# Improving a nanobody against a sigma-70 region 4 protein, round by round

The target is a bacterial RNA polymerase sigma-70 region 4 domain-containing protein.

Target sequence: MPDADDLIRRYCSKKDQAAFRRFYQHEAPRLWKYFVARGCDPDTAYDLLSESFLRFIQTVCKNPAAPLPLLYRIALNLRIDLHRRAQHWPVRMDPELLAAIPATESDPLAGETVLKAMQTLHGDEQNLLLMRYWIGLTHAEVAQAIGLPEGTVRRQAAAALHKLRGMLEP

Starting nanobody, numbered straight along the chain: QVQLVETGGGLVQPGGSLRLSCTASGFAIEFFVMTWYRQAPGKQRELVAVIYPFGNKTNYTDSVRGRFTISRDNTKNMVYLQMNSLKPEDTAVYYCNVRFTNSWGQGTQVTVSS

The predicted pose of the binder on its target:
């Protein structure tokens, strides 16, 4: 599978819509689950997913070198409260559409227990652990997404993981 | 540059039909929840119809259900709103948009008068 950098370079330089479709198909389910793990209901997560990608395509070709950090910086900066207040839709999301989003590779049972414990962490700690360990961004990529030095990200991730481990120990 | 241009509005008698078109540029509509909104004079903008990415799933506000049909052509990057059995209360400026964004076009005026 071509990596995200290659797909987005092809999209930006050659208007390769198939490359963007492939990037979207891989990354959209992961971003949706990121928002759900942050505590968004499924419908709100889908709306935030849609806005994240719209902002991404408006920006990414200006500097296509690091598309995943950009995508998650956009996602991090979105205001959940704004989307809730704009929700005038009288009908809920179609369950079939939600079911079409692929499952993550994470263990759902261990993930559920961990996700409950993570929701007791400060929001910044939650974002950091989700991006690093759930999404699988490197420490450098997380640093780029959140705008902190990589050393700071490493220390904060270690501290947040230590807190989480303490919550999960018998 | 993301742009949405609405066309196809006009003056029509009650019971008549119109088809609105929305041309999108700068992004592929295939991946987004596309919507039609309308705003009558002195009223808030309201959602009329929505079409989801992936498949033919659509939804409508109750007042237009059964009369209006939203559709899209991903190849032409266009969204449509077929409006049948038009009523005076359908008179409004109609806008195409990506759901939950502030990227609005100028809209197209629909006037239903006897």
């Amino acid at each position: 599978m071509p990596d995200a950098d290659d797909l987005i370079r092809r999209y930006c330089s050659k208007k390769d819509q198939a490359a963007f479709r492939r990037f979207y198909q891989h990354e959209a389910p992961r971003l949706w689950k990121y928002f759900v793990a942050r505590g968004c209901d499924p419908d709100t997560a889908y709306d935030l997913l849609s806005e994240s990608f719209l902002r991404f395509i408006q920006t990414v070709c200006k500097n296509p070198a690091a598309p995943l950090p950009l995508l998650y910086r956009i996602a991090l900066n979105l205001r959940i409260d704004l989307h809730r207040r704009a929700q005038h839709w009288p009908v809920r999301m179609d369950p079939e559409l939600l079911a079409a989003i692929p499952a993550t590779e994470s263990d759902p049972l261990a993930g559920e227990t961990v996700l409950k414990a993570m929701q007791t962490l400060h929001g910044d700690e939650q974002n950091l652990l989700l991006m690093r360990y759930w999404i699988g961004l490197t420490h450098a990529e997380v640093a780029q997404a959140i705008g902190l030095p990589e050393g700071t990200v490493r220390r904060q991730a270690a501290a947040a993981l230590h807190k989480l481990r303490g919550m999960l120990e018998p | 540059q993301v742009q949405l241009v609405e066309t196809g509005g006009g003056l029509v008698q009650p019971g008549g039909s119109l088809r609105l078109s929305c041309t999108a540029s700068g992004f592929a509509i295939e991946f987004f929840v596309m919507t039609w909104y309308r705003q009558a004079p002195g009223k808030q903008r309201e959602l009329v119809a929505v079409i989801y990415p992936f498949g033919n799933k659509t939804n409508y506000t109750d007042s237009v259900r059964g009369r209006f049909t939203i559709s899209r052509d991903n190849t032409k990057n266009m969204v449509y709103l077929q409006m049948n059995s038009l009523k005076p209360e359908d008179t409004a400026v109609y806008y195409c948009n990506v759901r939950f964004t502030n990227s609005w076009g100028q809209g197209t005026q629909v006037t239903v008068s006897s």

Every structure here is a computed model, and "better" or "worse" reflects predicted interface quality, not a measured affinity.

## Round 1: F32R, F54K, S103Y

The template (the best design so far, here the starting one) took three edits. In CDR1, F32 sat against the target's S50, F53, L54 and I57. In CDR2, F54 touched the target's Y24 and L97. S103, in CDR3, had no steady contact.

With F32R, F54K and S103Y introduced, the predicted affinity of the binder for the target fell, so the template stayed as it was. The model gave no trustworthy placement for the new side chains. Swapping two greasy aromatics for charged residues probably hurt, but three edits at once can't be separated.

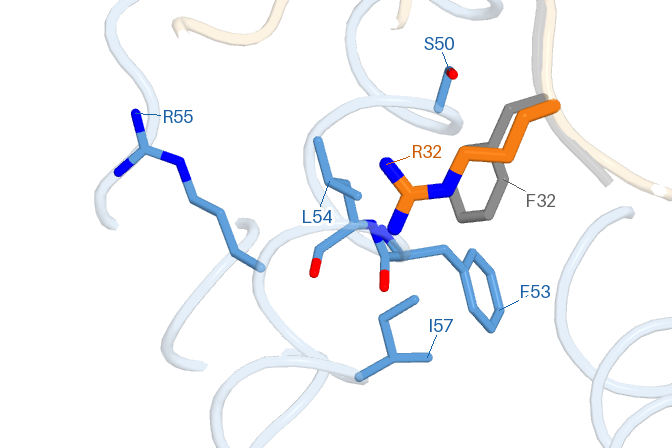
Close-up of F32R laid onto the earlier design's pose, with the old side chain in gray, the new one in orange and the target's S50, F53, L54, R55 and I57 in blue. In every panel, a dashed line is a polar contact in that particular model; some don't hold up in repeat predictions, and the text doesn't count them.

## Round 2: F32R

This round tested one of those edits alone. F32 had the same neighbors as before: the target's S50, F53, L54 and I57.

The F32R variant was a drop; it was predicted to bind the target worse. The template was kept. R32 had no reliable pose either, so there are no new contacts to read. Still, this edit was enough by itself to lose ground, plausibly because a charged side chain is a poor match for a patch built largely from F53, L54 and I57.

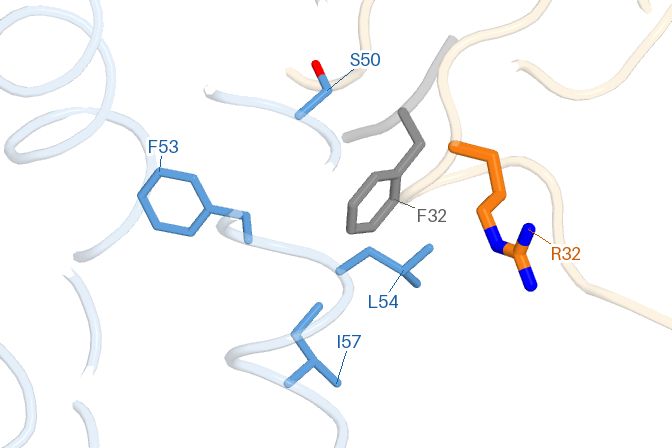
Close-up of F32R, with the target's S50, F53, L54 and I57.

## Round 3: F27G, Y52E

F27, in CDR1, leaned on the target's L54 and I57. Y52, in CDR2, lay against the target's M93 and L97.

It was the F27G, Y52E variant whose binding was assessed here, and that binding was predicted to be weaker than the template's. Neither edit was carried forward. The new residues could not be placed with confidence. A likely factor is lost hydrophobic surface, since glycine has no side chain and glutamate is charged, but the round doesn't say which edit mattered more.

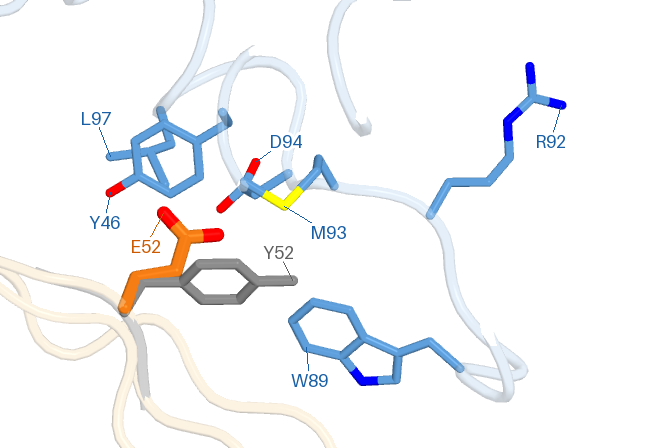
Close-up of Y52E laid onto the earlier design's pose, with the target's Y46, W89, R92, M93, D94 and L97.

## Round 4: F32N, R99Y

Here F32 was edited again, along with R99 in CDR3. F32 still covered the target's S50, F53, L54 and I57, while R99 formed a salt bridge with the target's D47 and touched its W89.

According to the prediction, F32N plus R99Y made the binder worse at holding the target, and the template didn't change. Again the model offered no dependable pose. Tyrosine can't replace arginine's positive charge opposite D47, which may be part of the cost; the share due to N32 is unknown.

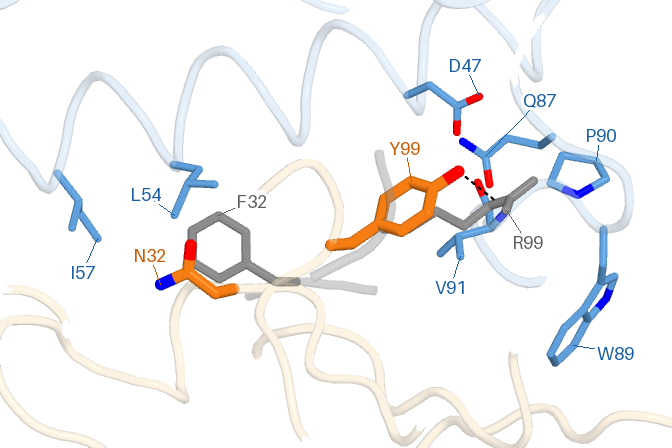
Close-up of R99Y and F32N, with the target's D47, L54, I57, Q87, W89, P90 and V91.

## Round 5: F31Y, V33T

Both edits fell in CDR1. F31 touched the target's F20, R21 and Y24, and its backbone hydrogen-bonded to Y24. V33 rested on the target's Y46.

The binder bearing F31Y and V33T was predicted to stick to the target far better than the template, so both edits were carried forward. Y31 kept F20 and Y24. T33 gained a hydrogen bond to D47, and its backbone made another to S50. The whole pose shifted too, bringing the binder's Y52 onto D43 and Y46. Threonine's hydroxyl offers polar chemistry that valine lacks, a probable contributor, though the two edits weren't tested apart.

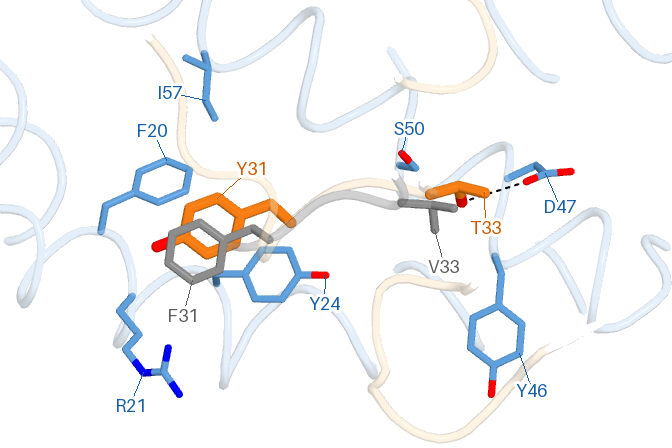
Close-up of F31Y and V33T, with the target's F20, R21, Y24, Y46, D47, S50 and I57.

## Round 6: Y52G, F100W, T101M

In the new template, Y52 touched the target's D43 and Y46, and F100 in CDR3 touched D47 and E51. T101, next door, only grazed L54.

With Y52G, F100W and T101M introduced, the predicted affinity fell sharply, and the template stayed put. W100 kept its neighbors and added a hydrogen bond to D47, and M101 sat more firmly on L54. But G52 was left with little more than a brush against V91, the pose moved, and both T33 hydrogen bonds disappeared. Removing the tyrosine side chain at 52 may have cost the most, though that is a guess among three edits.

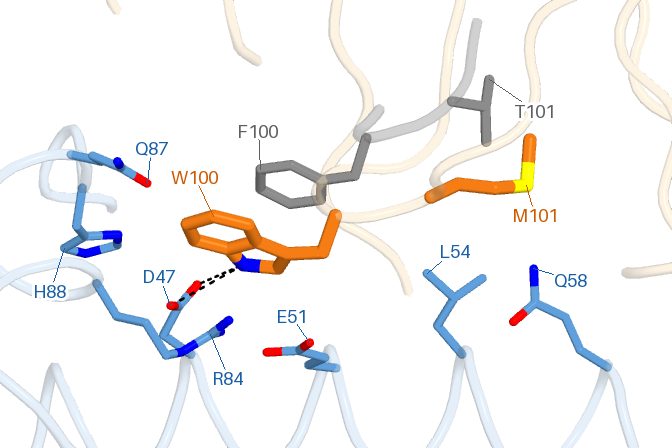
Close-up of F100W and T101M, with the target's D47, E51, L54, Q58, R84, Q87 and H88.

## Round 7: Y31F, F100Y

One edit returned position 31 to its original phenylalanine. Y31 touched the target's F20 and Y24; F100 touched D47 and E51.

The Y31F, F100Y variant was another drop, predicted to bind the target worse, and the template was retained. F31 actually regained R21 and the backbone hydrogen bond to Y24. Y100 kept D47 but traded E51 for R85, and the binder's N59 lost a hydrogen bond to D43. The contacts don't settle which edit was responsible.

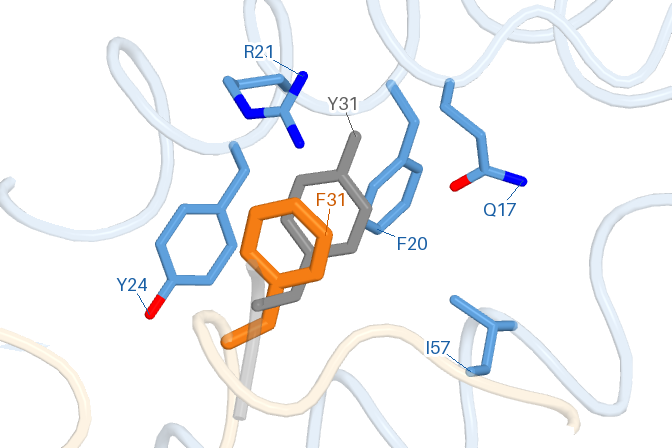
Close-up of Y31F, with the target's Q17, F20, R21, Y24 and I57.

## Round 8: F27Y

After the earlier shift in pose, F27 had no steady contact with the target. This was a single edit.

It was the F27Y variant whose binding was assessed here, and that binding was predicted to be stronger than the template's. Y27 was carried forward. It now reached the target's L54, and that added contact is the likeliest source of the gain.

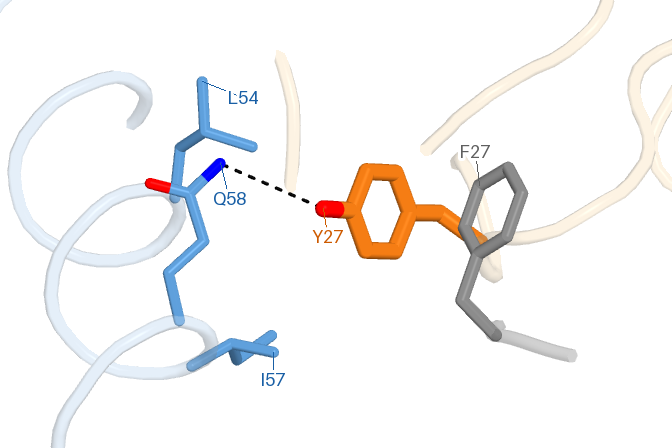
Close-up of F27Y, with the target's L54, I57 and Q58.

## Round 9: Y27T, F54M, K57R

Y27 had its contact with the target's L54. F54 was tucked among A28, P29, W32, Y46 and L49. K57, also in CDR2, made a salt bridge with D43 and touched Y46.

According to the prediction, this trio made the binder better at holding the target, and all three edits joined the template. T27 lost the L54 contact, so that contact was not essential in this setting. M54 kept every neighbor of F54 and added Y24, while R57 preserved the salt bridge and the Y46 contact. Methionine is hydrophobic and flexible, which may suit this pocket, but the gain belongs to the trio for now.

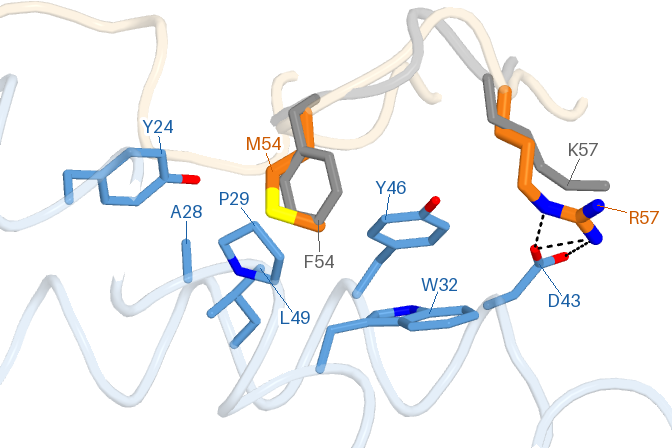
Close-up of F54M and K57R, with the target's Y24, A28, P29, W32, D43, Y46 and L49.

## Round 10: R57K

This edit reversed one of the three. R57 held a salt bridge with the target's D43 and touched Y46.

The binder bearing R57K was predicted to stick to the target about as well as the template, which therefore kept R57. K57 retained the salt bridge with D43 but not the Y46 contact. Both residues are positively charged, which probably explains the tie. It also suggests that K57R contributed little to the previous gain.

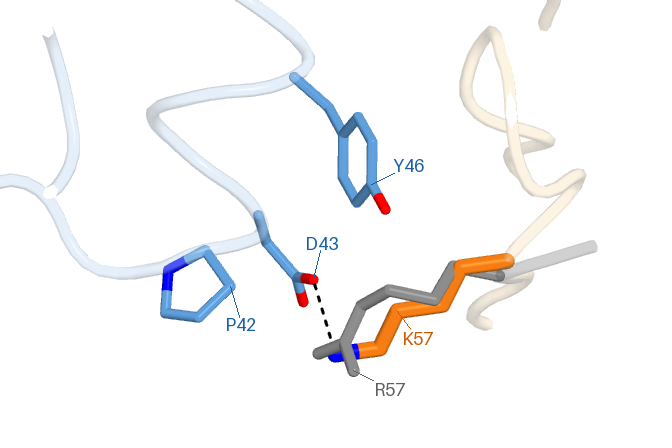
Close-up of R57K, with the target's P42, D43 and Y46.

## Round 11: R57L, F100I

R57 still paired with the target's D43 and touched Y46, and F100 lay against D47 and E51.

With R57L and F100I introduced, predicted affinity fell by a large margin, and the template was unchanged. I100 touched D47, S50, E51 and L54, more residues than before. L57 met Y46 and L97 but could not form a salt bridge with D43. The binder's R99 picked up one with D43 instead, while T33 lost its hydrogen bond to D47. Losing the charge at 57 is a reasonable suspect, though F100I may share the blame.

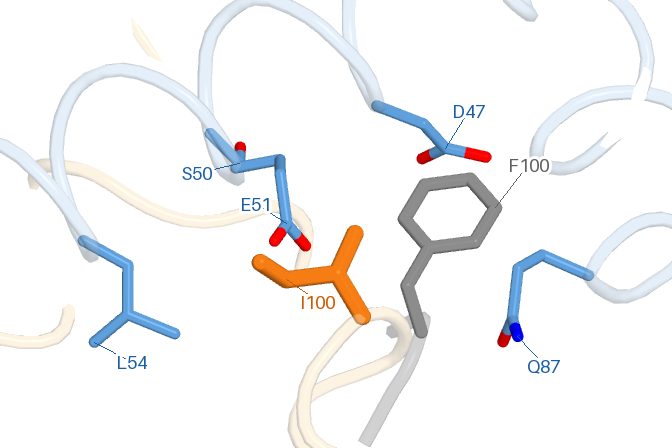
Close-up of F100I, the old binder laid onto the new pose, with the target's D47, S50, E51, L54 and Q87.

## Round 12: T33Y

T33 hydrogen-bonded to the target's D47, and its backbone did the same with S50.

The T33Y variant was a steep drop, predicted to bind the target far worse, and T33 stayed. No credible pose came out for Y33. Tyrosine has a hydroxyl as well, so its much greater bulk is the likelier problem.

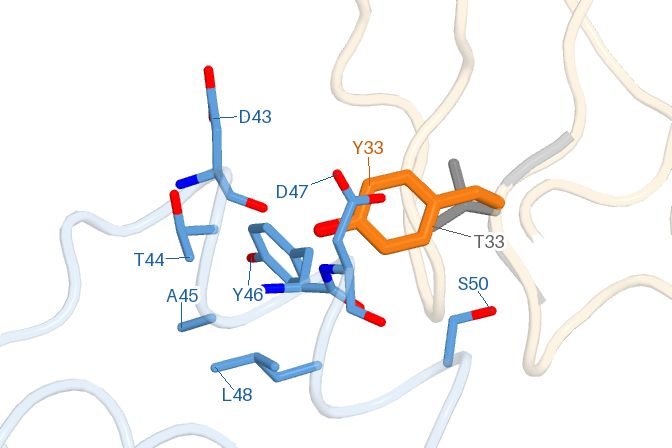
Close-up of T33Y laid onto the earlier design's pose, with the target's D43, T44, A45, Y46, D47, L48 and S50.

## Round 13: T33R, Y52F

T33 had the same two hydrogen bonds, and Y52 touched the target's D43, Y46 and D47.

It was the T33R, Y52F variant whose binding was assessed here, and that binding was predicted to be far weaker than the template's, which was kept. R33 formed a salt bridge with D47 and kept the backbone hydrogen bond to S50. F52, however, touched only Y46, and the binder's V98 lost L54. Evidently the new salt bridge didn't make up for the rest; bulk at 33 and the missing hydroxyl at 52 are both candidates.

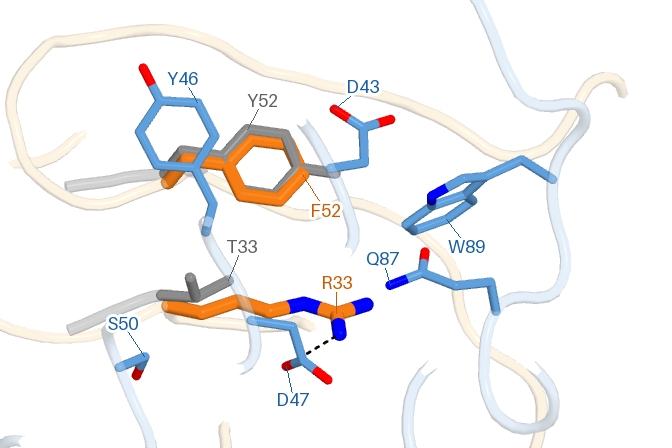
Close-up of T33R and Y52F, the old binder laid onto the new pose, with the target's D43, Y46, D47, S50, Q87 and W89.

## Round 14: T33S, Y52R, M54F

T33 and Y52 had the contacts just described. M54 touched the target's Y24, A28, P29, W32, Y46 and L49.

According to the prediction, these three edits made the binder worse at holding the target, so none was adopted. S33 kept both hydrogen bonds. R52 kept all its neighbors and added a salt bridge with D47 and a hydrogen bond to the backbone of D43. F54 lost P29 and W32. On balance, the contacts don't explain the result.

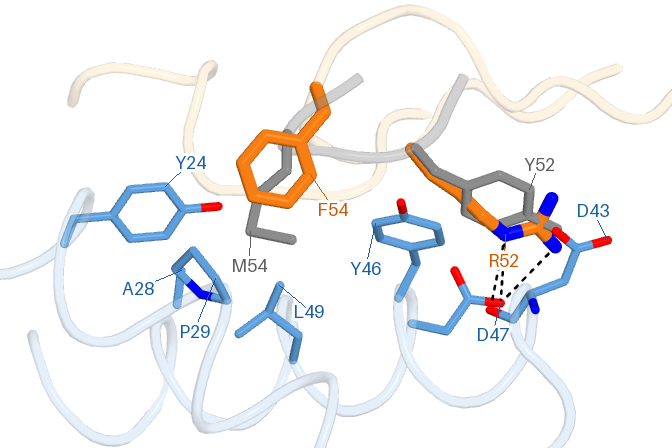
Close-up of M54F and Y52R, with the target's Y24, A28, P29, D43, Y46, D47 and L49.

## Round 15: F32I

F32 touched the target's F53, L54 and I57.

The binder bearing F32I was predicted to stick to the target far worse than the template, which stood. I32 reached only L54, and contacts elsewhere went too: the binder's P53 with Y46, V98 with L54, and F100 with E51. Isoleucine is hydrophobic but smaller and not aromatic, so it probably fills this patch poorly.

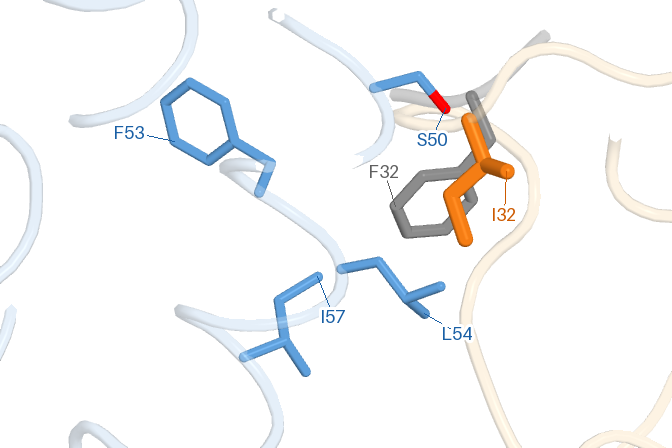
Close-up of F32I, with the target's S50, F53, L54 and I57.

## The design that came out on top

The best design was the round 9 template, predicted to be far better than the start. It differs by F27T, F31Y, V33T, F54M and K57R.

Final sequence: QVQLVETGGGLVQPGGSLRLSCTASGTAIEYFTMTWYRQAPGKQRELVAVIYPMGNRTNYTDSVRGRFTISRDNTKNMVYLQMNSLKPEDTAVYYCNVRFTNSWGQGTQVTVSS

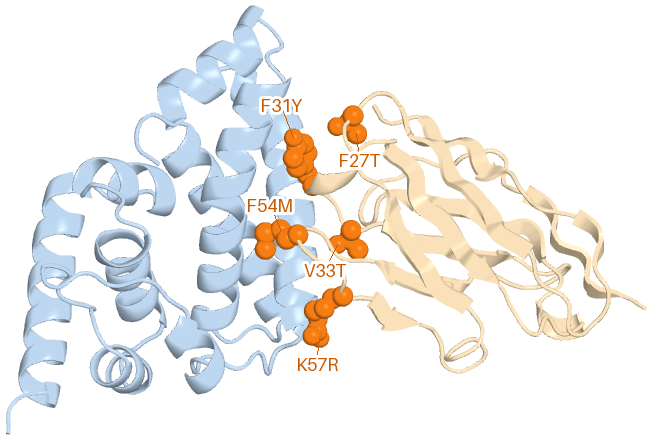
The whole final complex, with the target in pale blue, the binder in pale orange and the side chains that differ from the start as orange spheres.

## What this target wants from a binder

The clearest preference in the predictions is a large aromatic at 32, facing F53, L54 and I57: arginine and isoleucine each lost on their own, and asparagine lost alongside R99Y. Position 33 favors a small residue able to hydrogen-bond with D47. Tyrosine failed there alone and arginine failed in a pair, while serine remains unresolved.

Position 57 favors a positive charge facing D43, with lysine and arginine about equal. R99 probably plays a similar role opposite D47, though it was only edited alongside F32. Position 54 favors an uncharged, hydrophobic side chain among Y24, A28, P29, W32, Y46 and L49; methionine arrived in a winning trio, but its edge over phenylalanine was never isolated.

Tyrosine at 52 and phenylalanine at 100 look worth keeping, since every replacement sat in a losing combination, none tested alone. Tyrosine at 31 has similar, equally shared support. Position 27 seems more forgiving: tyrosine helped alone, and threonine was accepted in a winning set.

The predictions advise against charge at 32, bulk at 33 and loss of the positive charge at 57. They also caution against counting contacts: several losing variants gained a salt bridge or hydrogen bond and still fell behind.